# Designing a nanobody against a GCN5-related N-acetyltransferase

The target was a bacterial GCN5-related N-acetyltransferase.

Target sequence: MDIKNTDSFKVDFSKVDIIPATLSHCESLMEFGRELPSFYSNIEFLKKDLFDPLKCFFVAIYEDLVVGFISFFKLYDEIHLAYIYVKRDFRNFGLGKRLFKFAYDKFYLKGKEIWLEVETTNTAACLFYTKLGFRIVYKRKNYYGENKDAWIMKREA

Starting nanobody, numbered sequentially along the chain: DVQLVESGGGLVQPGGSLRLSCAASGRTFSSYDYGWFRQAPGKAREFVVAIDPDGSTLDAVSLEGRFTISRDNAKNTVYLQINSLRPEDTAVYYCASQPSLRDRLIRIVTHPDYWGQGTLVTVSS

All structures and outcomes here came from computational prediction, not measurement, and real binding may differ.

## CDR2 and CDR3 along the target's strand and loops

Round 1 tried Thr57→Asn/Arg104→Tyr/Arg107→Tyr on the starting design, the first parent. In CDR2, Thr57 made a backbone hydrogen bond with the target's Lys141. In CDR3, Arg104 lay against the target's Tyr76 and formed salt bridges with its Asp77 and Glu78, while Arg107 grazed Glu78. The predicted effect on binding was strongly unfavorable. No reliable pose emerged. Removing both positive charges beside an acidic patch may have hurt, as may the change at 57.

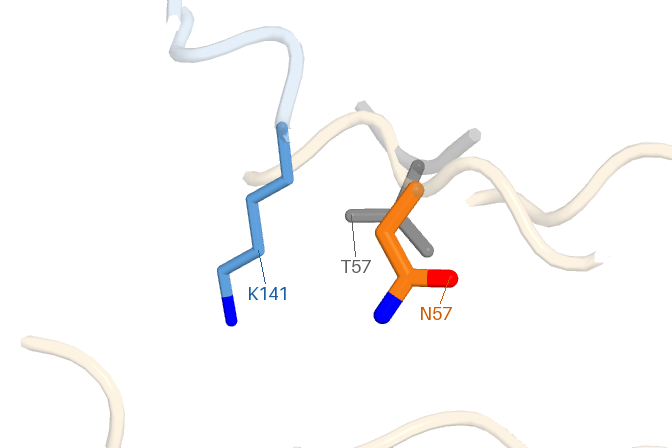
Thr57→Asn beside target Lys141, with the old side chain gray, the new one orange and the target's residues blue. Throughout, dashed lines are the polar contacts of just the one model drawn; the text follows the consensus of the predictions, so the two can differ.

Round 2 tested Asp103→Asn alone, at a CDR3 position with no stable target contact. Predicted affinity stayed about level with the parent's. Asn103 brushed the target's Tyr143, and Thr57 gained a hydrogen bond involving the backbone with the target's Arg140. The charge at 103 seemed dispensable, but the parent was kept.

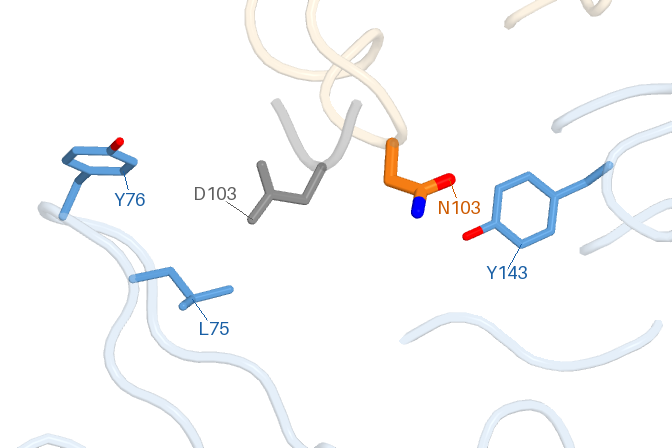
Asp103→Asn with target Leu75, Tyr76 and Tyr143.

Round 3 combined Thr57→Val/Leu58→Asn/Arg107→Leu. Thr57 and Arg107 met the target's Lys141 and Glu78 as before, and Leu58 in CDR2 rested on the target's Tyr138 and Arg140. Against the parent, the variant lost heavily on predicted affinity. The model could not place it with confidence. A polar asparagine probably replaced leucine poorly against an aromatic ring, though the other replacements could share the blame.

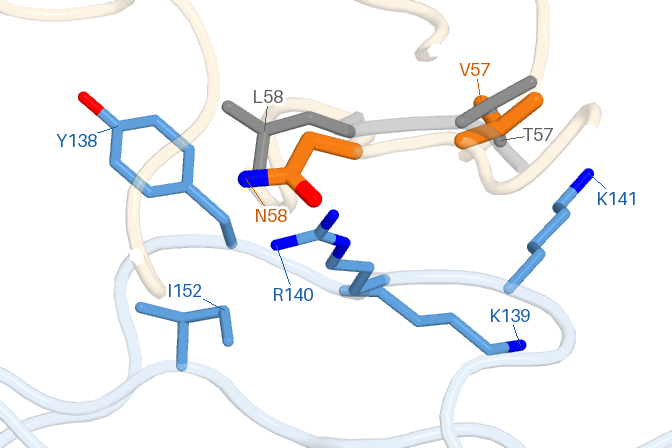
Leu58→Asn and Thr57→Val near target Tyr138, Arg140 and Lys141.

Round 4 introduced Asp52→Gly/Ser56→Ala/Arg107→Lys. In CDR2, Asp52 formed a salt bridge with the target's Arg140, and Ser56 hydrogen-bonded to that arginine and the Lys141 backbone. Arg107 lay at the edge of the target's Glu78. The prediction flagged a possible affinity loss. Gly52 had no lasting contact, Ala56 and Lys107 only skimmed the target's Lys141 and Glu78, respectively, and binder Val61 gained packing on target Lys139. Stripping polar partners from Arg140 was the likeliest cost.

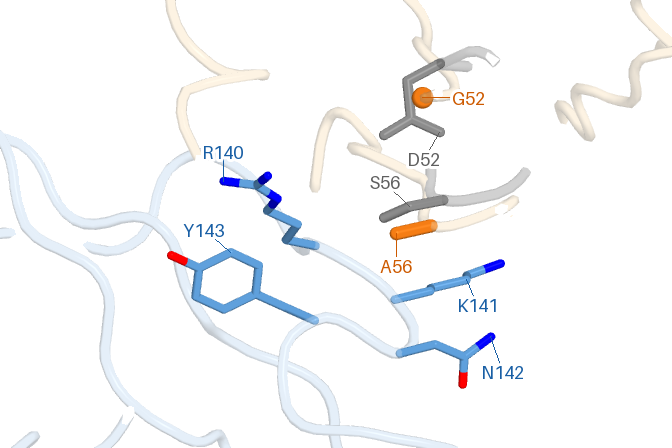
Ser56→Ala and Asp52→Gly near target Arg140, Lys141 and Asn142.

Round 5 made Asp59→Asn/Asp103→Thr/Ile106→Met. Asp59 in CDR2 made a backbone hydrogen bond with the target's Lys139, and both packed and paired charges with its Lys141. Asp103 was free, and Ile106 in CDR3 sat on the target's Trp115 and Tyr138. The set was predicted to be unfavorable for binding. Asn59 kept only the backbone bond, Thr103 made no stable contact, and Met106 traded the target's Tyr138 for Ile152. Either lost interaction could have mattered.

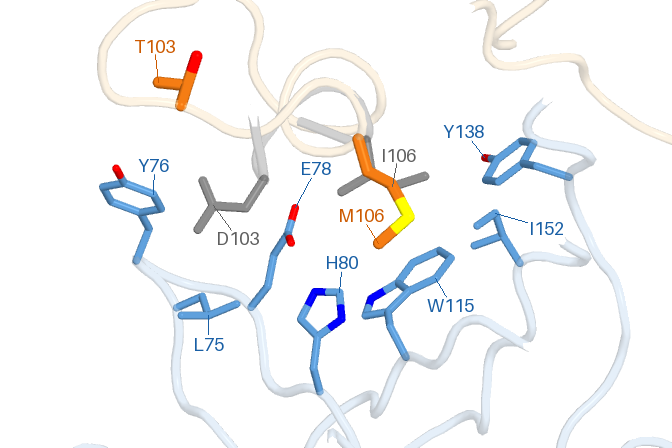
Ile106→Met and Asp103→Thr with target residues including Trp115, Tyr138 and Ile152.

Round 6 examined Ser56→Asp/Leu101→Val/Arg104→Leu. Ser56 bonded to the target's Arg140 and Lys141, Leu101 in CDR3 grazed its Tyr76, and Arg104 engaged its Tyr76, Asp77 and Glu78. The predicted effect on binding was roughly neutral, and the parent stayed. Asp56 lightly met the target's Lys141 and Asn142, Val101 and Leu104 had no stable contacts, and Asp59 lost its salt bridge. These charge pairs were apparently not essential, perhaps because water weakens exposed salt bridges.

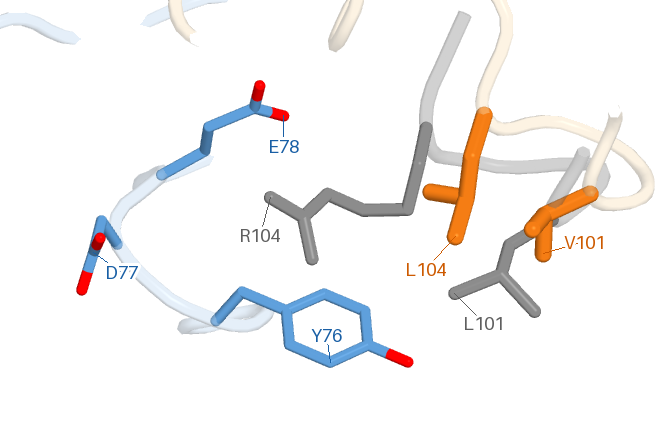
Arg104→Leu and Leu101→Val near target Tyr76, Asp77 and Glu78.

Round 7 brought Leu58→Arg/Arg104→Gln/Val109→Asn. Leu58 and Val109, the latter in CDR3, both leaned on the target's Tyr138, with Leu58 also on its Arg140, while Arg104 faced the acidic patch. Predicted affinity fell sharply relative to the parent. No dependable pose was found. Since Arg104 had been expendable in round 6, suspicion fell on the polar groups placed against Tyr138 and the positive charge next to Arg140.

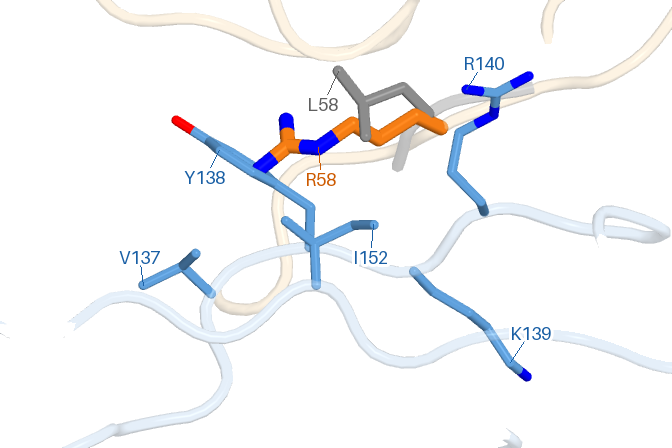
Leu58→Arg, laid onto the parent's pose, near target Tyr138, Arg140 and Ile152.

## Positions 59 and 103 and their surroundings

Round 8 isolated Asp59→Trp, replacing the acid that bonded to the target's Lys139 backbone and paired with its Lys141. The variant lost to the parent on predicted affinity. Trp59 kept the backbone bond and packed on Lys141, but could form no salt bridge. That bridge had vanished harmlessly in round 6, so the broader inference, which also fit Asn59, was that a small acid suited this lysine-rich neighborhood.

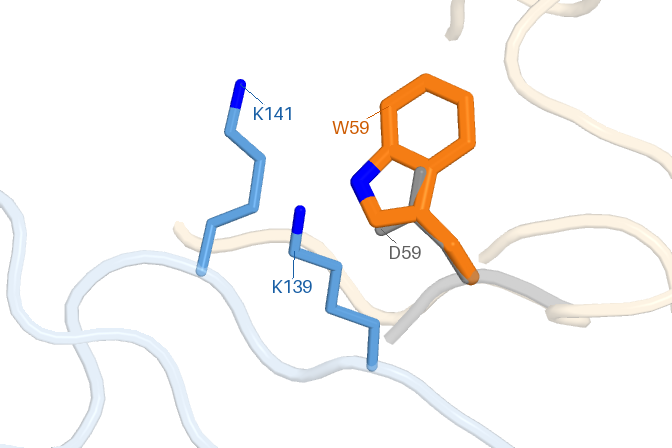
Asp59→Trp with target Lys139 and Lys141.

Round 9 tested Asp103→Pro, again at the CDR3 position that had no regular partner. The model flagged a possible drop in affinity. Yet Pro103 packed on the target's Leu75, Leu58 reached the target's Ile152, and binder Thr110 hydrogen-bonded to target Glu78. These gains did not explain the result. Proline restricts the backbone and may have strained the loop.

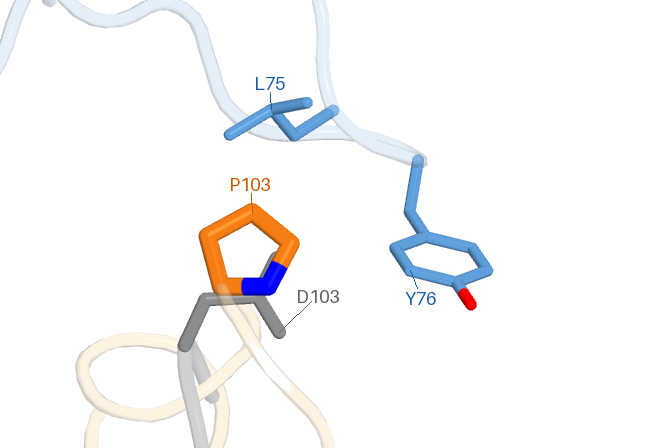
Asp103→Pro beside target Leu75 and Tyr76.

Round 10 tried Leu58→Val/Asp103→Ser/Arg104→Leu. Leu58 covered the target's Tyr138 and Arg140, Asp103 was unpartnered, and Arg104 met the target's Tyr76, Asp77 and Glu78. The combination was predicted to be very unfavorable for binding, and it yielded no trustworthy pose. Leu104 had been tolerated before, which pointed toward Val58 or Ser103. Valine is hydrophobic but shorter, and may not have spanned the surface that leucine did.

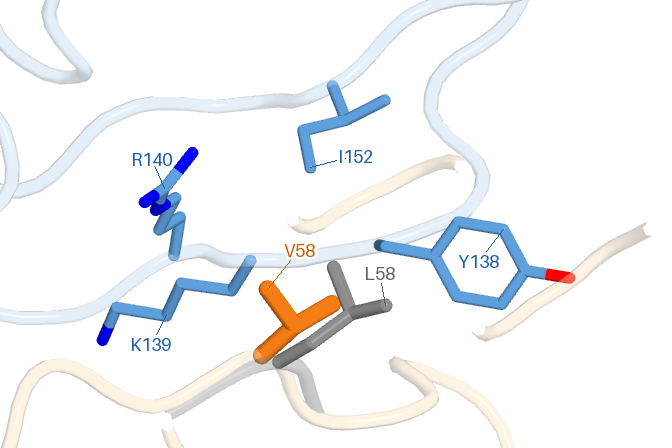
Leu58→Val near target Tyr138, Arg140 and Ile152.

## The hydrophobic patch at the target's Trp115 and Tyr138

Round 11 made the single replacement Ile106→Leu, where isoleucine had rested on the target's Trp115 and Tyr138. The predicted effect on binding was favorable, and this variant became the parent. Leu106 kept both aromatic partners and added the target's Ile152. Leucine branches one carbon farther from the backbone, which probably let it cover the patch more fully than isoleucine, or than methionine had in round 5.

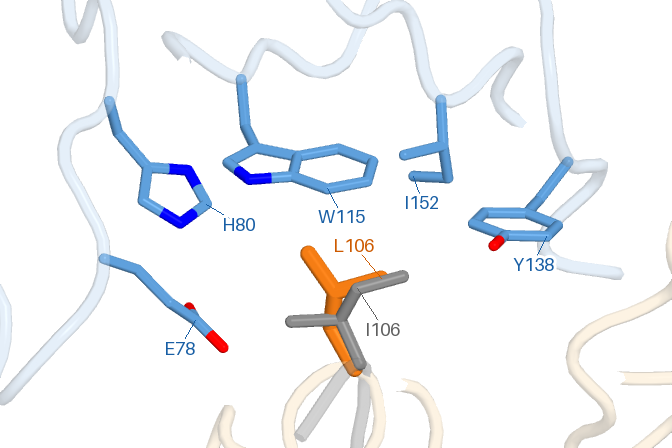
Ile106→Leu among target Trp115, Tyr138 and Ile152.

Round 12 applied Leu106→Met/Val109→Ala/His111→Tyr. Leu106 filled that patch, Val109 touched the target's Tyr138, and His111 in CDR3 hydrogen-bonded to the target's Asp77. Predicted affinity stayed about level, so the parent was retained. Met106 packed on the target's Glu78, Trp115 and Tyr138, Ala109 still reached Tyr138, and Tyr111 only grazed Asp77. Binder Ala60 lost its contact with Tyr138. The patch seemed to accept some variety in nonpolar side chains.

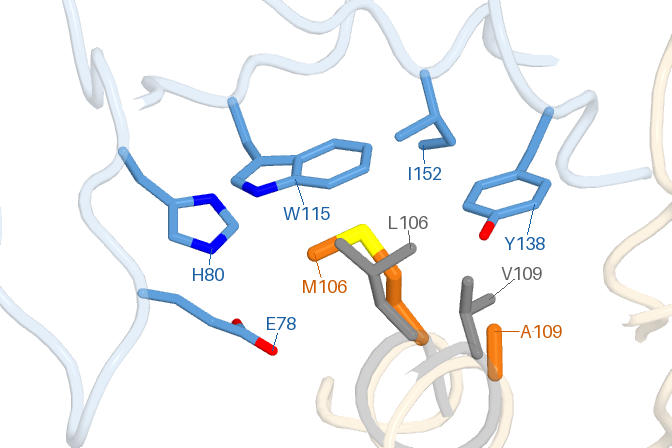
Leu106→Met and Val109→Ala near target Glu78, Trp115 and Tyr138.

## CDR2 beside the target's Arg140, Lys141 and Asn142

Round 13 introduced Ser56→Arg/Thr57→Arg/Asp59→Tyr. Ser56 hydrogen-bonded to the target's Arg140 and Lys141, Thr57 paired with the Lys141 backbone, and Asp59 held the Lys139 backbone and the Lys141 charge. The variant lost to the parent by a wide margin on predicted affinity. It had no convincing pose. Adding arginines and removing an acid opposite this basic stretch probably caused repulsion.

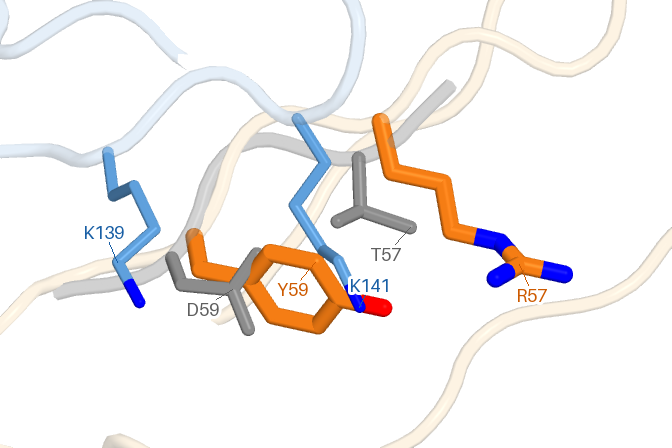
Asp59→Tyr and Thr57→Arg near target Lys139 and Lys141.

Round 14 tried Ser56→Arg/Thr57→Tyr/Arg104→Tyr. Ser56 and Thr57 had those same partners, and in this parent Arg104 lay on the target's Tyr76 and paired with its Glu78. The prediction flagged a possible large affinity loss, with no reliable pose. Charge or bulk in CDR2 was a plausible cause. Every variant that replaced Thr57 had lost its pose, although each carried other replacements too.

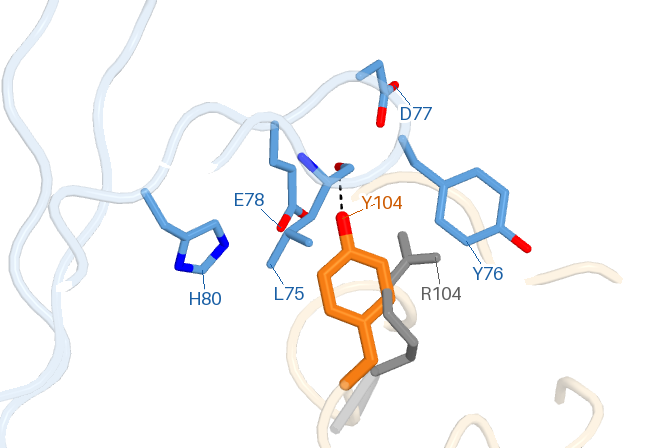
Arg104→Tyr with target residues including Tyr76, Asp77 and Glu78.

Round 15 combined Ser56→Asp/Leu101→Glu/Asp103→Asn. Ser56 bonded to the target's Arg140 and Lys141, while Leu101 and Asp103 had no stable contacts in this parent. The set was predicted to be favorable for binding and became the parent. Asp56 hydrogen-bonded to and packed on the target's Asn142, and Glu101 and Asn103 brushed its Tyr76 and Tyr143, respectively. A short acid plausibly suited this basic loop, but Asp56 and Asn103 had each appeared in ties, so no single replacement earned the credit.

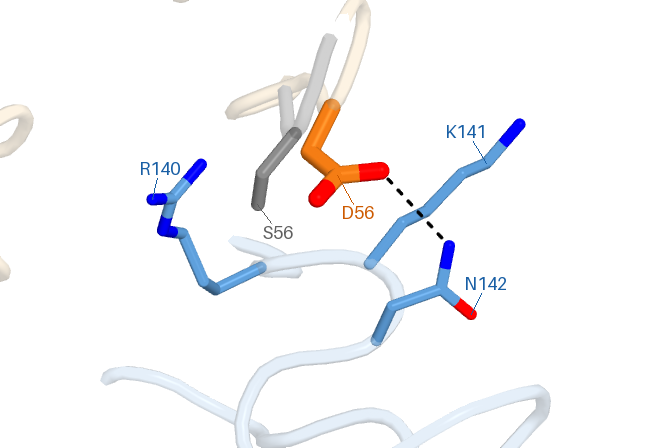
Ser56→Asp with target Arg140, Lys141 and Asn142.

Round 16 examined Asp56→Thr/Leu58→Phe/Leu106→Glu. Asp56 held the target's Asn142, Leu58 lay on its Tyr138 and Arg140, and Leu106 on its Trp115, Tyr138 and Ile152. The predicted effect on binding was strongly unfavorable. The variant could not be placed confidently. Glutamate probably fitted badly in a hydrophobic patch near the target's Glu78, and phenylalanine may have been too bulky at 58.

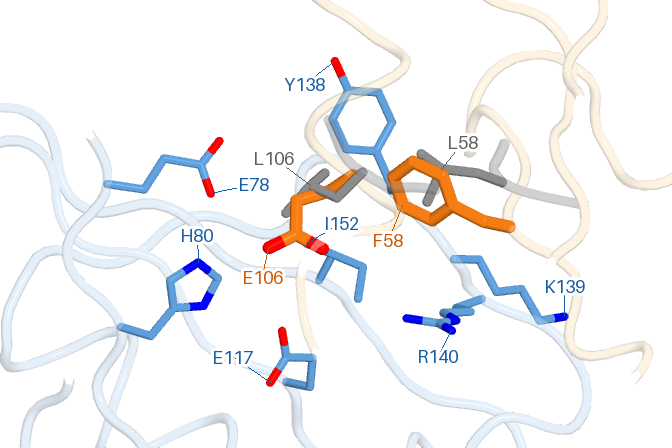
Leu106→Glu and Leu58→Phe near target Glu78, Tyr138, Arg140 and Ile152.

## The rim of the interface and the target's Glu78 and Arg140

Round 17 made Thr28→Ser/Gln98→Arg/Arg102→Lys, the first in CDR1 and the others in CDR3. None of the old residues had a stable target contact. Predicted affinity rose, and the variant became the parent. The new residues also stayed clear of the target, but Arg107 gained a salt bridge with the target's Glu78 and Thr110 packed against it. Arg104 let go of the target's Tyr76 and Glu78, and Val61 of its Ile136. The effect was presumably indirect, perhaps through a shift in CDR3.

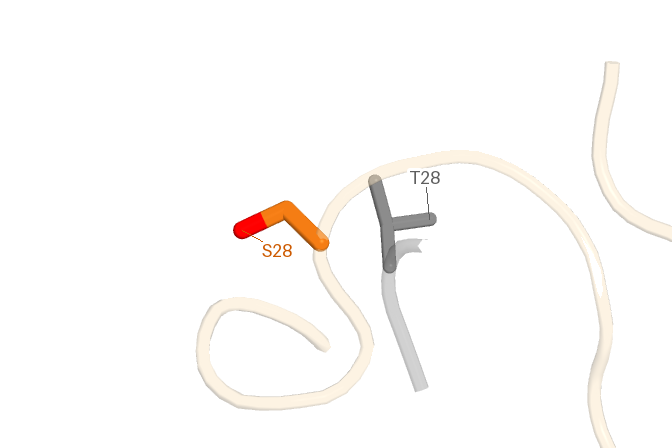
Thr28→Ser, with no target residue close enough to be drawn.

Round 18 tested Asp56→Glu/Leu105→Lys/Thr110→Ser. Asp56 hydrogen-bonded to the target's Asn142. In CDR3, Leu105 rested on the target's Arg140, and Thr110 bonded to and packed on its Glu78. The variant lost heavily to the parent on predicted affinity. Glu56 only skimmed Arg140, Lys105 packed on it with like charges close together, and Ser110 lost its hold. Arg107's salt bridge with Glu78 and Ala60's contact with target Tyr138 also went. Repulsion and lost hydrogen bonds probably outweighed new packing by Val61, Arg104 and Leu106.

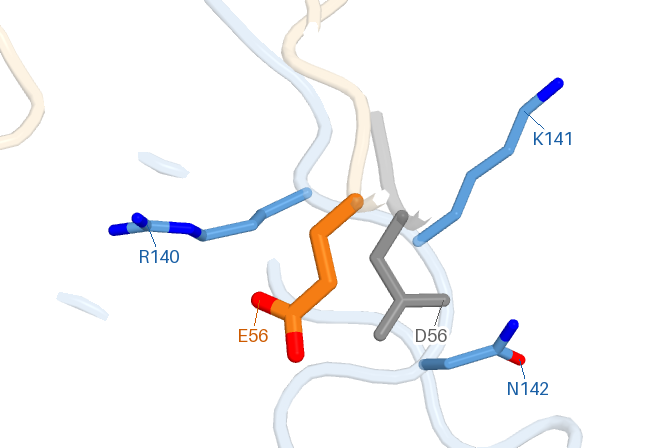
Asp56→Glu near target Arg140, Lys141 and Asn142.

## The whole interface

The best design came from round 17 and carried Thr28→Ser/Ser56→Asp/Gln98→Arg/Leu101→Glu/Arg102→Lys/Asp103→Asn/Ile106→Leu. It was predicted to bind far better than the start, with moderate confidence in the modelled interface.

Its sequence was: DVQLVESGGGLVQPGGSLRLSCAASGRSFSSYDYGWFRQAPGKAREFVVAIDPDGDTLDAVSLEGRFTISRDNAKNTVYLQINSLRPEDTAVYYCASRPSEKNRLLRIVTHPDYWGQGTLVTVSS

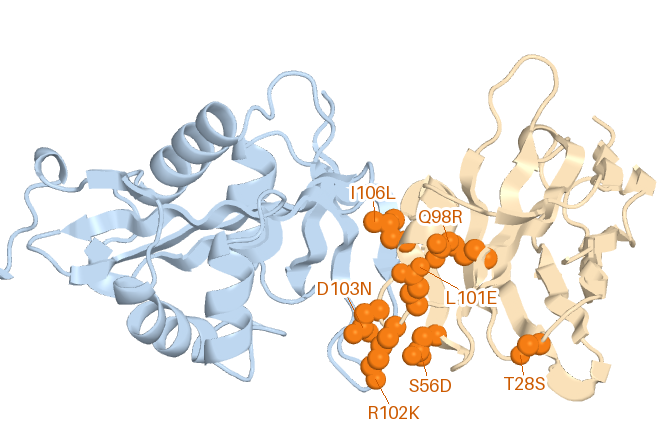
The whole final complex, with the target pale blue, the binder pale orange and side chains that differ from the start as orange spheres.

The predictions favored a nonpolar cluster around the target's Tyr138, built from framework Phe47, Ala60 and Val61 together with Leu58, Leu106 and Val109. Leu106, which also reached the target's Trp115 and Ile152, was the only replacement to improve predicted binding on its own. Backbone hydrogen bonds from binder positions 57, 59 and 61 to the target's Lys141, Lys139 and Val137 aligned the two chains. No variant that replaced Thr57 or Leu58 kept a reliable pose, though neither was changed alone.

Along the target's basic stretch from Lys139 to Asn142, the predictions favored short acids at 52, 56 and 59, with a neutral leucine at 105 against Arg140. At the target's Asp77 and Glu78 they favored Arg107, supported by Thr110, while Arg104 appeared replaceable. They argued against positive charges facing Arg140 or Lys141, polar or charged groups in the Tyr138 cluster, tryptophan at 59 and proline at 103.